User: How does this 89-residue minibinder sit on its target, an HDOD domain-containing protein from Enterobacterales?

Starting design: PPSPRERARRREERRVMEEIKRELKANKEKLLRIARRRNAGRPREEVERAVREYKRMTDEILAIKDVSEFADKMRALHRAMEEQSRRSQ

Target: MNIRDTISTKMKPGLSPVQLFELTQPDPRVDALLPLVTGKTPNQIVDAVYSRKLTLGKLELIRQDLTHNRTHTNINRLIAASVGLAISILKEGIE

The predicted pose of the binder on its target:
């Protein structure tokens, strides 16, 4: 896995304001994924993972981006709620 | 007054919220099992208290009618579950 795209493990100490701004912008990888989860119920999202259209890792990326990098509109909040429940269901099945 | 387009958007948001609620209710016992596993390794009393809190939050969420309030509480539920998972590691 290429963790440099997330920069989550080493970013806290010493980041400049410019680096922080760049890290808080919407993740363009999520822009391509949002149509797969917008307006979908948790079970529909789980089905998309089983059919290989999404992965658990992509769902985690979507949730992190919606939480930290995007405006919390009602639509984005509902996507995050649906994605969050789907993640919980999938983790129970994957263990 | 809201436009016809805004009314349609609000109806769709409410529809999606109700679908998520239905699935939350259907998966309630599974979610409680997940909560127990994420707290594995903690004292039994702490686990049962955490599970009771998750059940309480879920029941509260199912009673919410306002989309914005529902979304806020769902975020709080997921934060609580994620926080417990990180502590339990």
């Amino acid at each position: 896995m290429n963790i440099r795209d997330t920069i989550s493990t080493k970013m806290k100490p010493g980041l400049s304001p410019v680096q922080l701004f760049e890290l808080t912008q919407p993740d363009p990888r999520v822009d391509a994924l949002l149509p797969l989860v917008t307006g979908k119920t948790p079970n529909q999202i789980v089905d998309a993972v089983y059919s290989r259209k999404l992965t658990l890792g992509k769902l985690e990326l979507i949730r992190q981006d919606l939480t930290h990098n995007r405006t919390h509109t009602n639509i984005n909040r509902l996507i995050a709620a649906s994605v969050g429940l789907a993640i919980s269901i999938l983790k129970e099945g994957i263990e | 007054p809201p436009s016809p387009r805004e009314r349609a958007r609000r109806r769709e948001e409410r529809r999606v919220m109700e679908e998520i609620k239905r699935e939350l209710k259907a998966n309630k016992e599974k979610l409680l099992r997940i909560a127990r596993r994420r707290n594995a390794g903690r004292p039994r009393e702490e686990v049962e208290r955490a599970v009771r809190e998750y059940k309480r939050m879920t029941d509260e969420i199912l009673a919410i009618k306002d989309v914005s309030e529902f979304a806020d509480k769902m975020r709080a539920l997921h934060r609580a579950m994620e926080e417990q998972s990180r502590r339990s590691q």

Expert: It lies against a mostly helical surface, using helices 1 and 3. The binder's Glu13, Val67 and Phe70 gather around target Leu78, its Ile20 and Glu23 meet the target's Thr41 to Asn43, and its Asp72 and Glu82 form salt bridges with target Arg77 and Arg63. All structures and binding effects here are computed predictions, not measurements.

User: Taking that as the parent sequence, what do p.Leu24Tyr and p.Arg75Thr do together?

Expert: The variant is predicted to bind far worse. Binder Leu24 and Arg75 only graze target Leu85 and Thr67, respectively. Their replacements yield no reliable pose, and this trial cannot separate the two mutations.

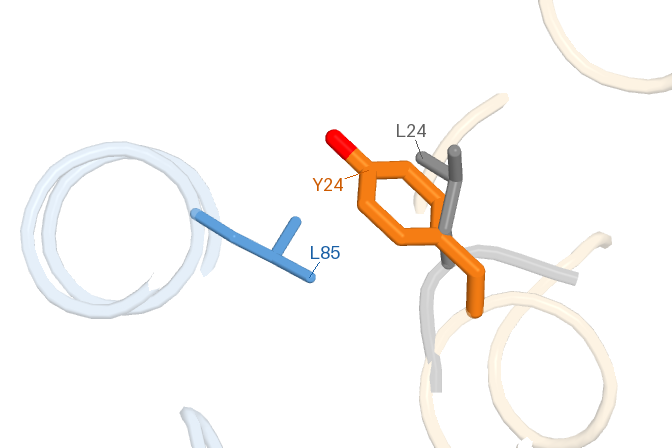
Mutation p.Leu24Tyr near target Leu85, with the old side chain gray, the new one orange and target residues blue. The close-ups each come from a single predicted structure, whose polar contacts are dashed; the description keeps to bonds found in a majority of the models.

User: What about p.Val67Ala?

Expert: Predicted binding is much worse. Binder Val67, in helix 3, rests against target Asn74 and Leu78. With alanine the binder cannot be placed confidently, perhaps because a lone methyl group covers too little of that leucine.

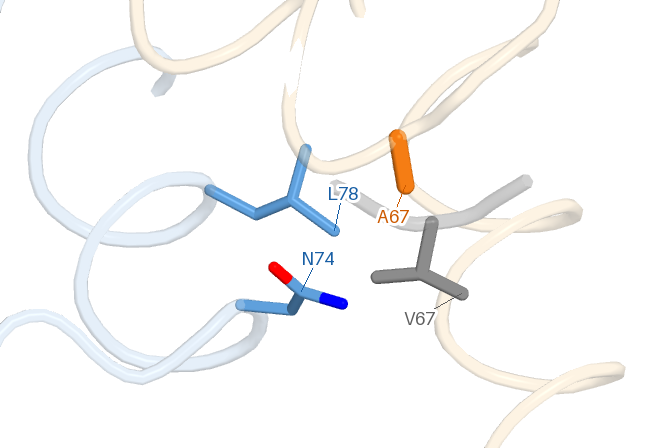
Mutation p.Val67Ala beside target Asn74 and Leu78.

User: And p.Ile20Val?

Expert: It too is predicted to bind far worse. Binder Ile20, in helix 1, touches target Pro42. Valine gives no dependable pose, suggesting that isoleucine's extra reach matters.

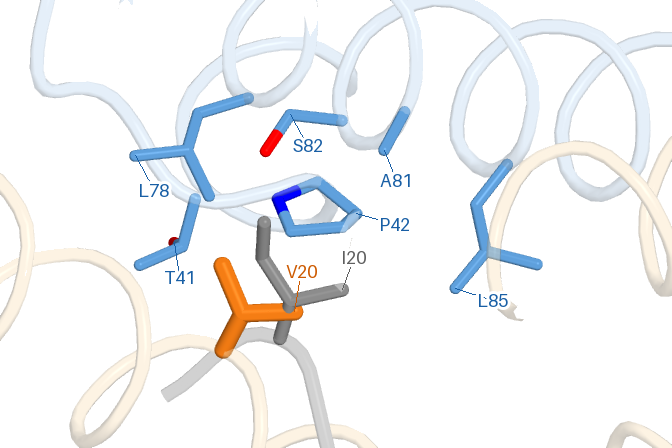
Mutation p.Ile20Val among target Pro42, Leu78, Ser82 and Leu85.

User: How does p.Ala35Met fare with p.Ser85Arg?

Expert: This pair is predicted to bind better and joins the parent sequence. Neither original residue has a steady target contact, nor does Met35. Binder Arg85, in helix 3, forms a salt bridge with target Glu92 and leans on target Lys91 despite their like charges. Binder Leu31 also gains contact with target Glu92 and Ile94. The bridge may help, but neither mutation is tested alone.

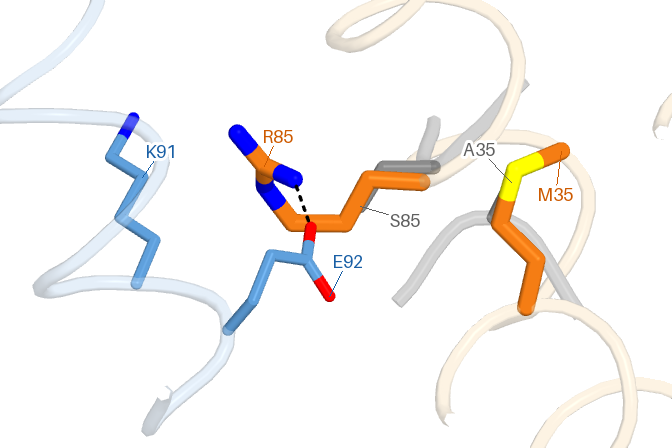
Mutations p.Ser85Arg and p.Ala35Met with target Lys91 and Glu92, the old binder overlaid on the new pose.

User: What happens with p.Glu13Pro?

Expert: The design is predicted to bind much worse. Binder Glu13 hydrogen-bonds to target Asn74 and lies against target Ile75 and Leu78. Proline, which leaves no credible pose, lacks that polar tip and probably distorts helix 1.

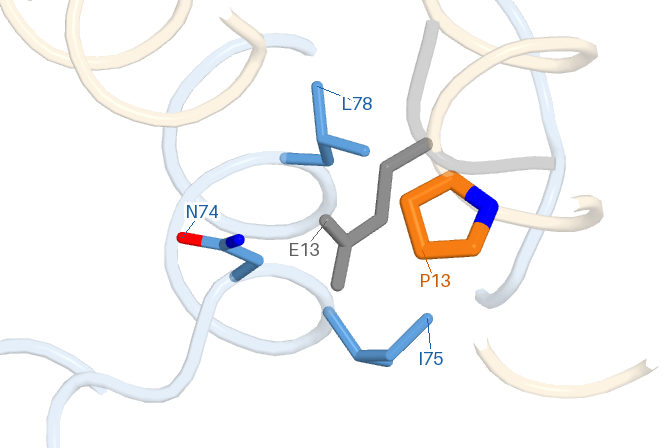
Mutation p.Glu13Pro near target Asn74, Ile75 and Leu78.

User: And p.Leu24Phe?

Expert: Far worse binding is predicted. Binder Leu24 now sits against target Leu85, whereas phenylalanine gives no trustworthy pose. An aromatic ring may be too bulky here, which would also fit the tyrosine trial.

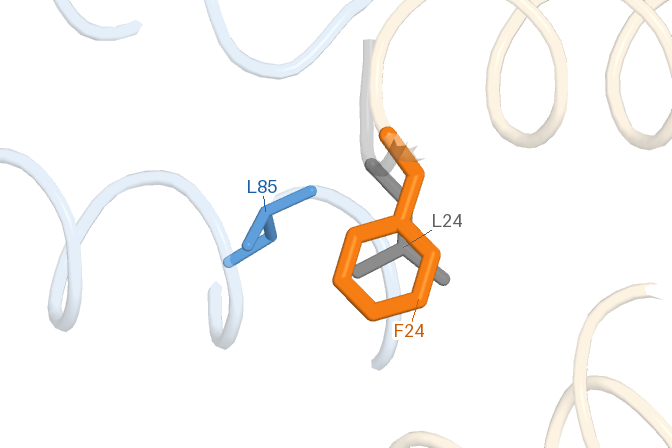
Mutation p.Leu24Phe by target Leu85, the variant overlaid on the earlier pose.

User: What does p.Val67Thr do?

Expert: It is predicted to bind far worse. Threonine hydrogen-bonds to target Asn74 but loses valine's packing against target Asn74 and Leu78. Together with the alanine trial, this suggests the site needs both bulk and nonpolar character.

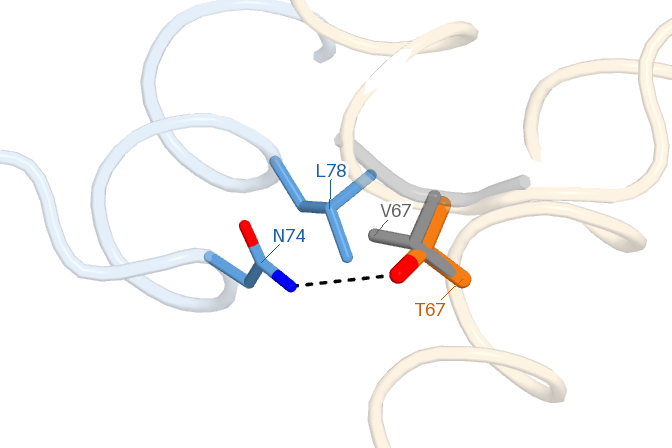
Mutation p.Val67Thr beside target Asn74 and Leu78.

User: What if p.Ile20Leu accompanies p.Val67Ala?

Expert: Again the prediction is much worse binding. Binder Ile20 contacts target Pro42 and Ser82, and binder Val67 covers target Leu78, but the variant has no reliable pose. Since p.Val67Ala already fares badly alone, leucine's own effect is unclear.

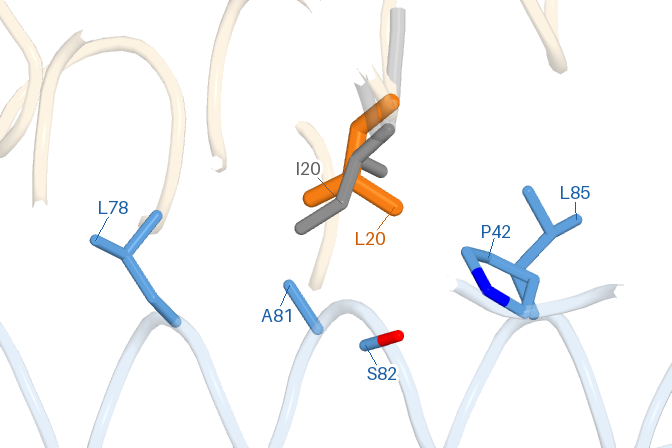
Mutation p.Ile20Leu near target Pro42 and Ser82, the variant overlaid on the earlier pose.

User: How about p.Lys30Leu?

Expert: This one is predicted to bind worse. Binder Lys30, in helix 1, lies along target Ile94 and hydrogen-bonds to the backbone of target Glu95. Leucine's side chain cannot donate that bond and keeps no steady contact, while binder Leu31 also loses target Ile94.

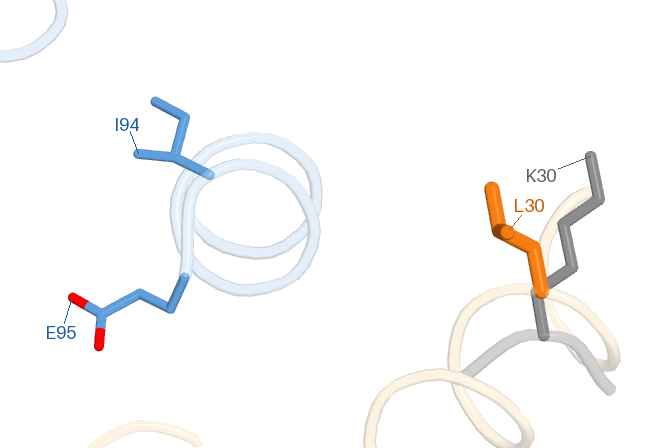
Mutation p.Lys30Leu near target Ile94 and Glu95.

User: And p.Ile34Ala?

Expert: It is predicted to bind far better and enters the parent sequence. In helix 1, isoleucine touches target Ile94, while alanine meets target Glu92. Binder Leu31 gains target Ser88, although binder Lys30, His78 and Met81 lose contacts with target Glu95, Leu85 and Ser88, respectively. A smaller side chain may let the helix settle more comfortably, but the contacts alone don't explain so large a gain.

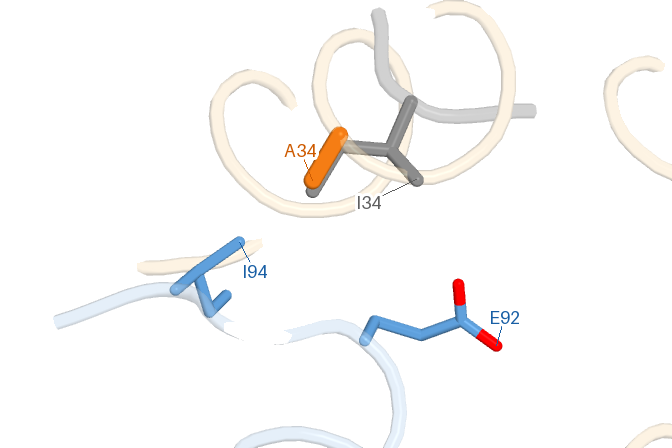
Mutation p.Ile34Ala beside target Glu92 and Ile94.

User: What comes of p.Asp72Ile?

Expert: Predicted binding is about the same, so the parent sequence stays. Isoleucine gives up binder Asp72's salt bridge to target Arg77, and binder Ser68's backbone bond to that arginine goes too. Both appear dispensable.

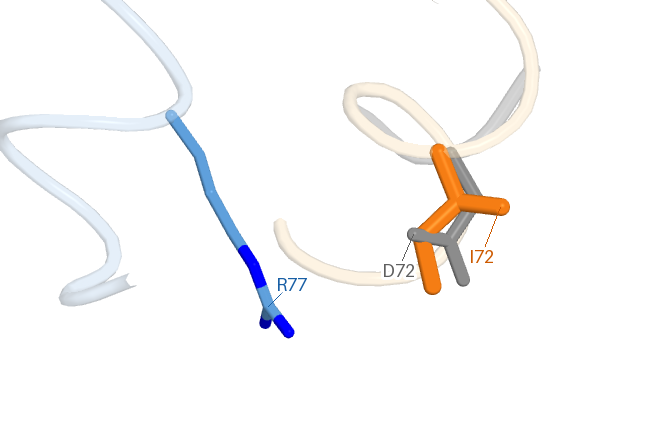
Mutation p.Asp72Ile near target Arg77.

User: And p.Leu31Met?

Expert: The variant is predicted to bind better and becomes the parent sequence. In helix 1, methionine keeps leucine's contacts with target Ser88, Glu92 and Ile94 and adds target Ile89. Its longer, flexible chain probably fits this patch more closely, even though binder Asn27 loses that isoleucine and binder Glu23 loses target Pro42.

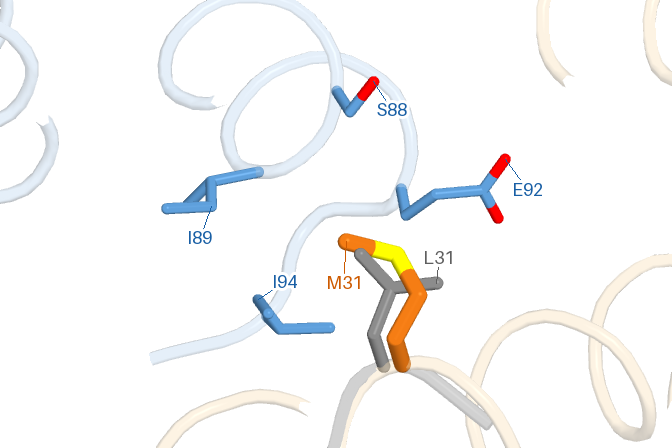
Mutation p.Leu31Met among target Ser88, Ile89, Glu92 and Ile94.

User: What about p.Glu13Tyr with p.Leu24Val?

Expert: That combination is predicted to bind worse. Binder Tyr13 still touches target Asn74, Ile75 and Leu78 but lacks glutamate's hydrogen bond, and binder Val24 still meets target Leu85. Either the missing bond or valine's shorter reach could be responsible.

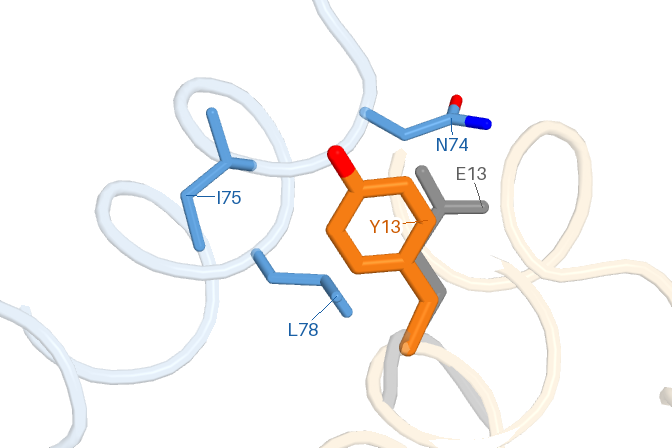
Mutation p.Glu13Tyr near target Asn74, Ile75 and Leu78.

User: How does p.His78Asn fare?

Expert: Little change in binding is predicted, and it is not kept. Binder His78, in helix 3, hydrogen-bonds to target Arg63 and touches target Gly84 and Ile87. Asparagine retains the glycine contact and bonds to the target backbone at Ala81 and Leu85 instead, possibly an even trade.

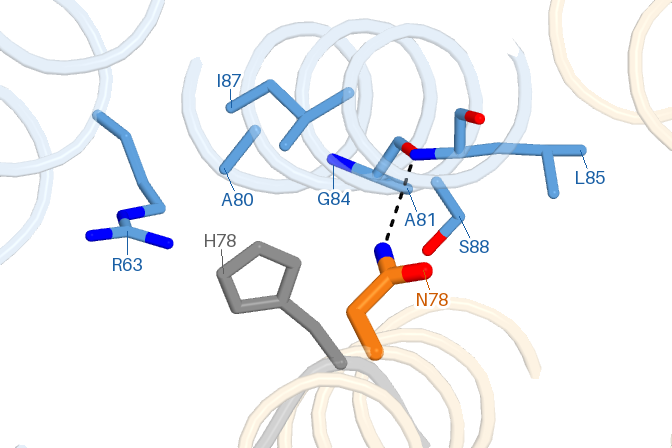
Mutation p.His78Asn among target Arg63, Ala81, Gly84, Leu85 and Ile87.

User: And p.Ser68Gln?

Expert: It is predicted to bind about as well, so serine stays. Binder Ser68's hydrogen bonds to target Arg77 give way to glutamine packing against that residue, which may compensate.

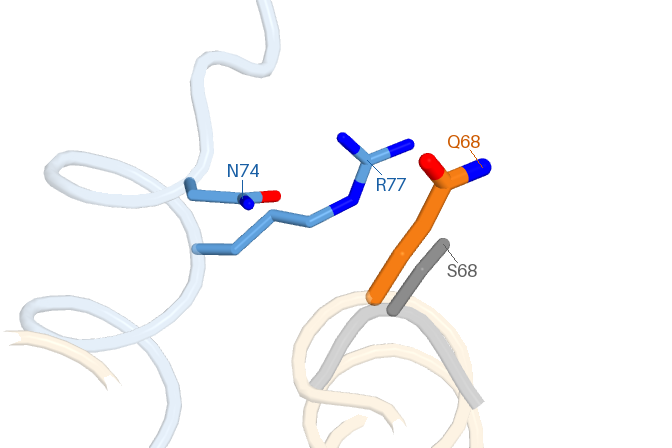
Mutation p.Ser68Gln beside target Asn74 and Arg77.

User: What do p.Glu23Asp and p.Glu82Met do?

Expert: Predicted binding holds level, and neither is carried forward. Binder Asp23 preserves the hydrogen bonds to target Thr41 and Asn43. Binder Met82 swaps a salt bridge with target Lys91 for packing, while removing a like charge near target Glu60, so these effects may cancel.

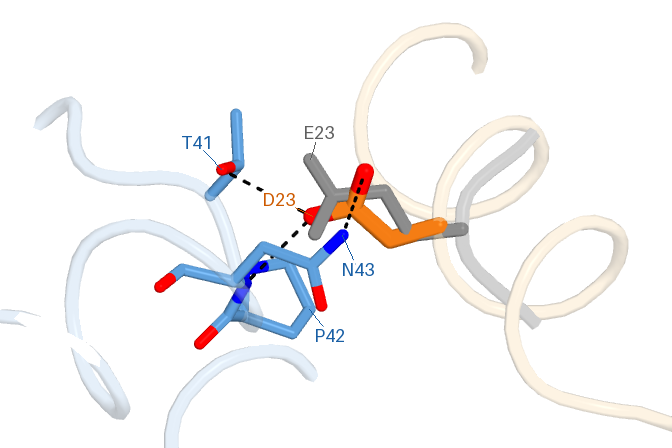
Mutation p.Glu23Asp near target Thr41, Pro42 and Asn43.

User: How about p.Ser68His?

Expert: The prediction is essentially unchanged binding, leaving the parent sequence in place. Histidine hydrogen-bonds to target Arg77 as serine does and adds packing, apparently without benefit.

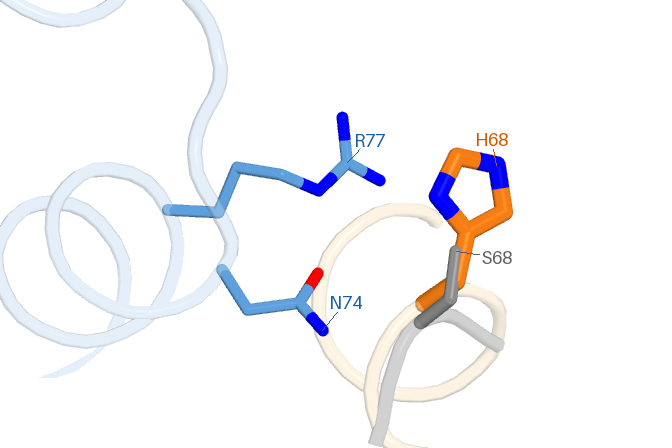
Mutation p.Ser68His beside target Asn74 and Arg77.

User: And p.Asp72Ser with p.Glu82Thr?

Expert: This pair is predicted to bind similarly and is not adopted. Binder Ser72 replaces the salt bridge to target Arg77 with a hydrogen bond. Binder Thr82 has no steady contact, presumably shedding both attraction to target Lys91 and repulsion from target Glu60.

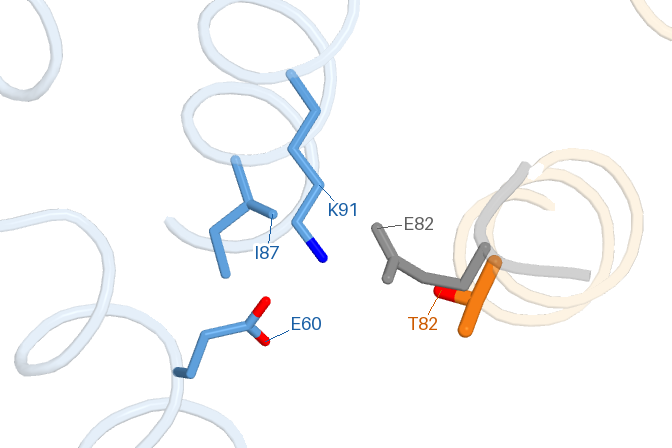
Mutation p.Glu82Thr near target Glu60, Ile87 and Lys91.

User: What happens with p.His78Tyr?

Expert: It is predicted to bind worse. Tyrosine still touches target Arg63 and Gly84 but loses histidine's hydrogen bond and its contact with target Ile87. Unlike asparagine, the larger ring makes no substitute bonds, which may explain the difference.

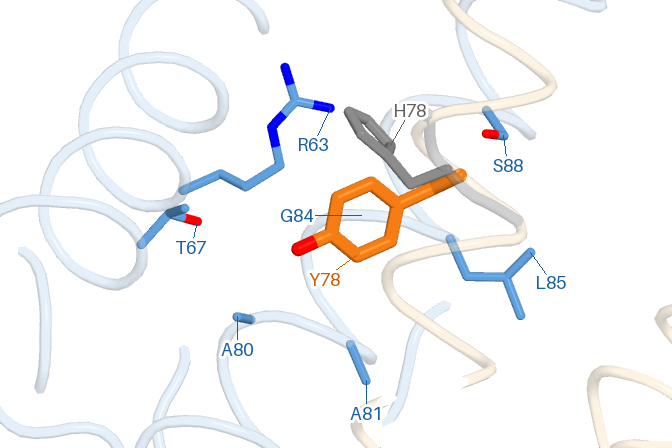
Mutation p.His78Tyr among target Arg63, Ala81, Gly84 and Leu85.

User: Which design ranks highest overall, and what does this target want?

Expert: The best carries p.Leu31Met, p.Ile34Ala, p.Ala35Met and p.Ser85Arg. It is predicted to bind far better than the start, with a confidently modelled interface.

Final design: PPSPRERARRREERRVMEEIKRELKANKEKMLRAMRRRNAGRPREEVERAVREYKRMTDEILAIKDVSEFADKMRALHRAMEEQRRRSQ

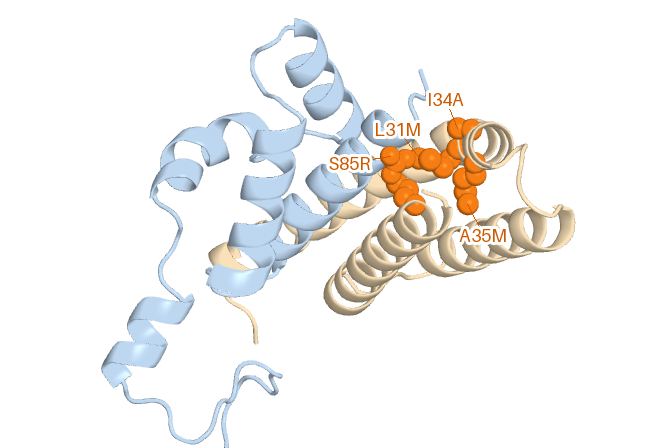
The final complex, with the target pale blue, the binder pale orange and side chains that differ from the start as orange spheres.

The predictions favor closely fitted aliphatic side chains at the heart of the interface: binder Ile20 on target Pro42, binder Leu24 on target Leu85, and binder Val67 on target Leu78. Against the target's stretch from Ser88 to Glu95, they favor a binder with flexible Met31, small Ala34 and hydrogen-bonding Lys30, probably helped by Arg85. They also favor keeping binder Glu13 and a compact hydrogen-bonding residue, histidine or asparagine, at binder position 78.

Binder positions 68, 72 and 82 tolerate the replacements tried, and position 23 appears to accept either acidic residue. The changes predicted to be worth avoiding in the binder are shrinking position 20 or 67, making 67 polar, placing an aromatic ring at 24, and using proline at 13, leucine at 30 or tyrosine at 78.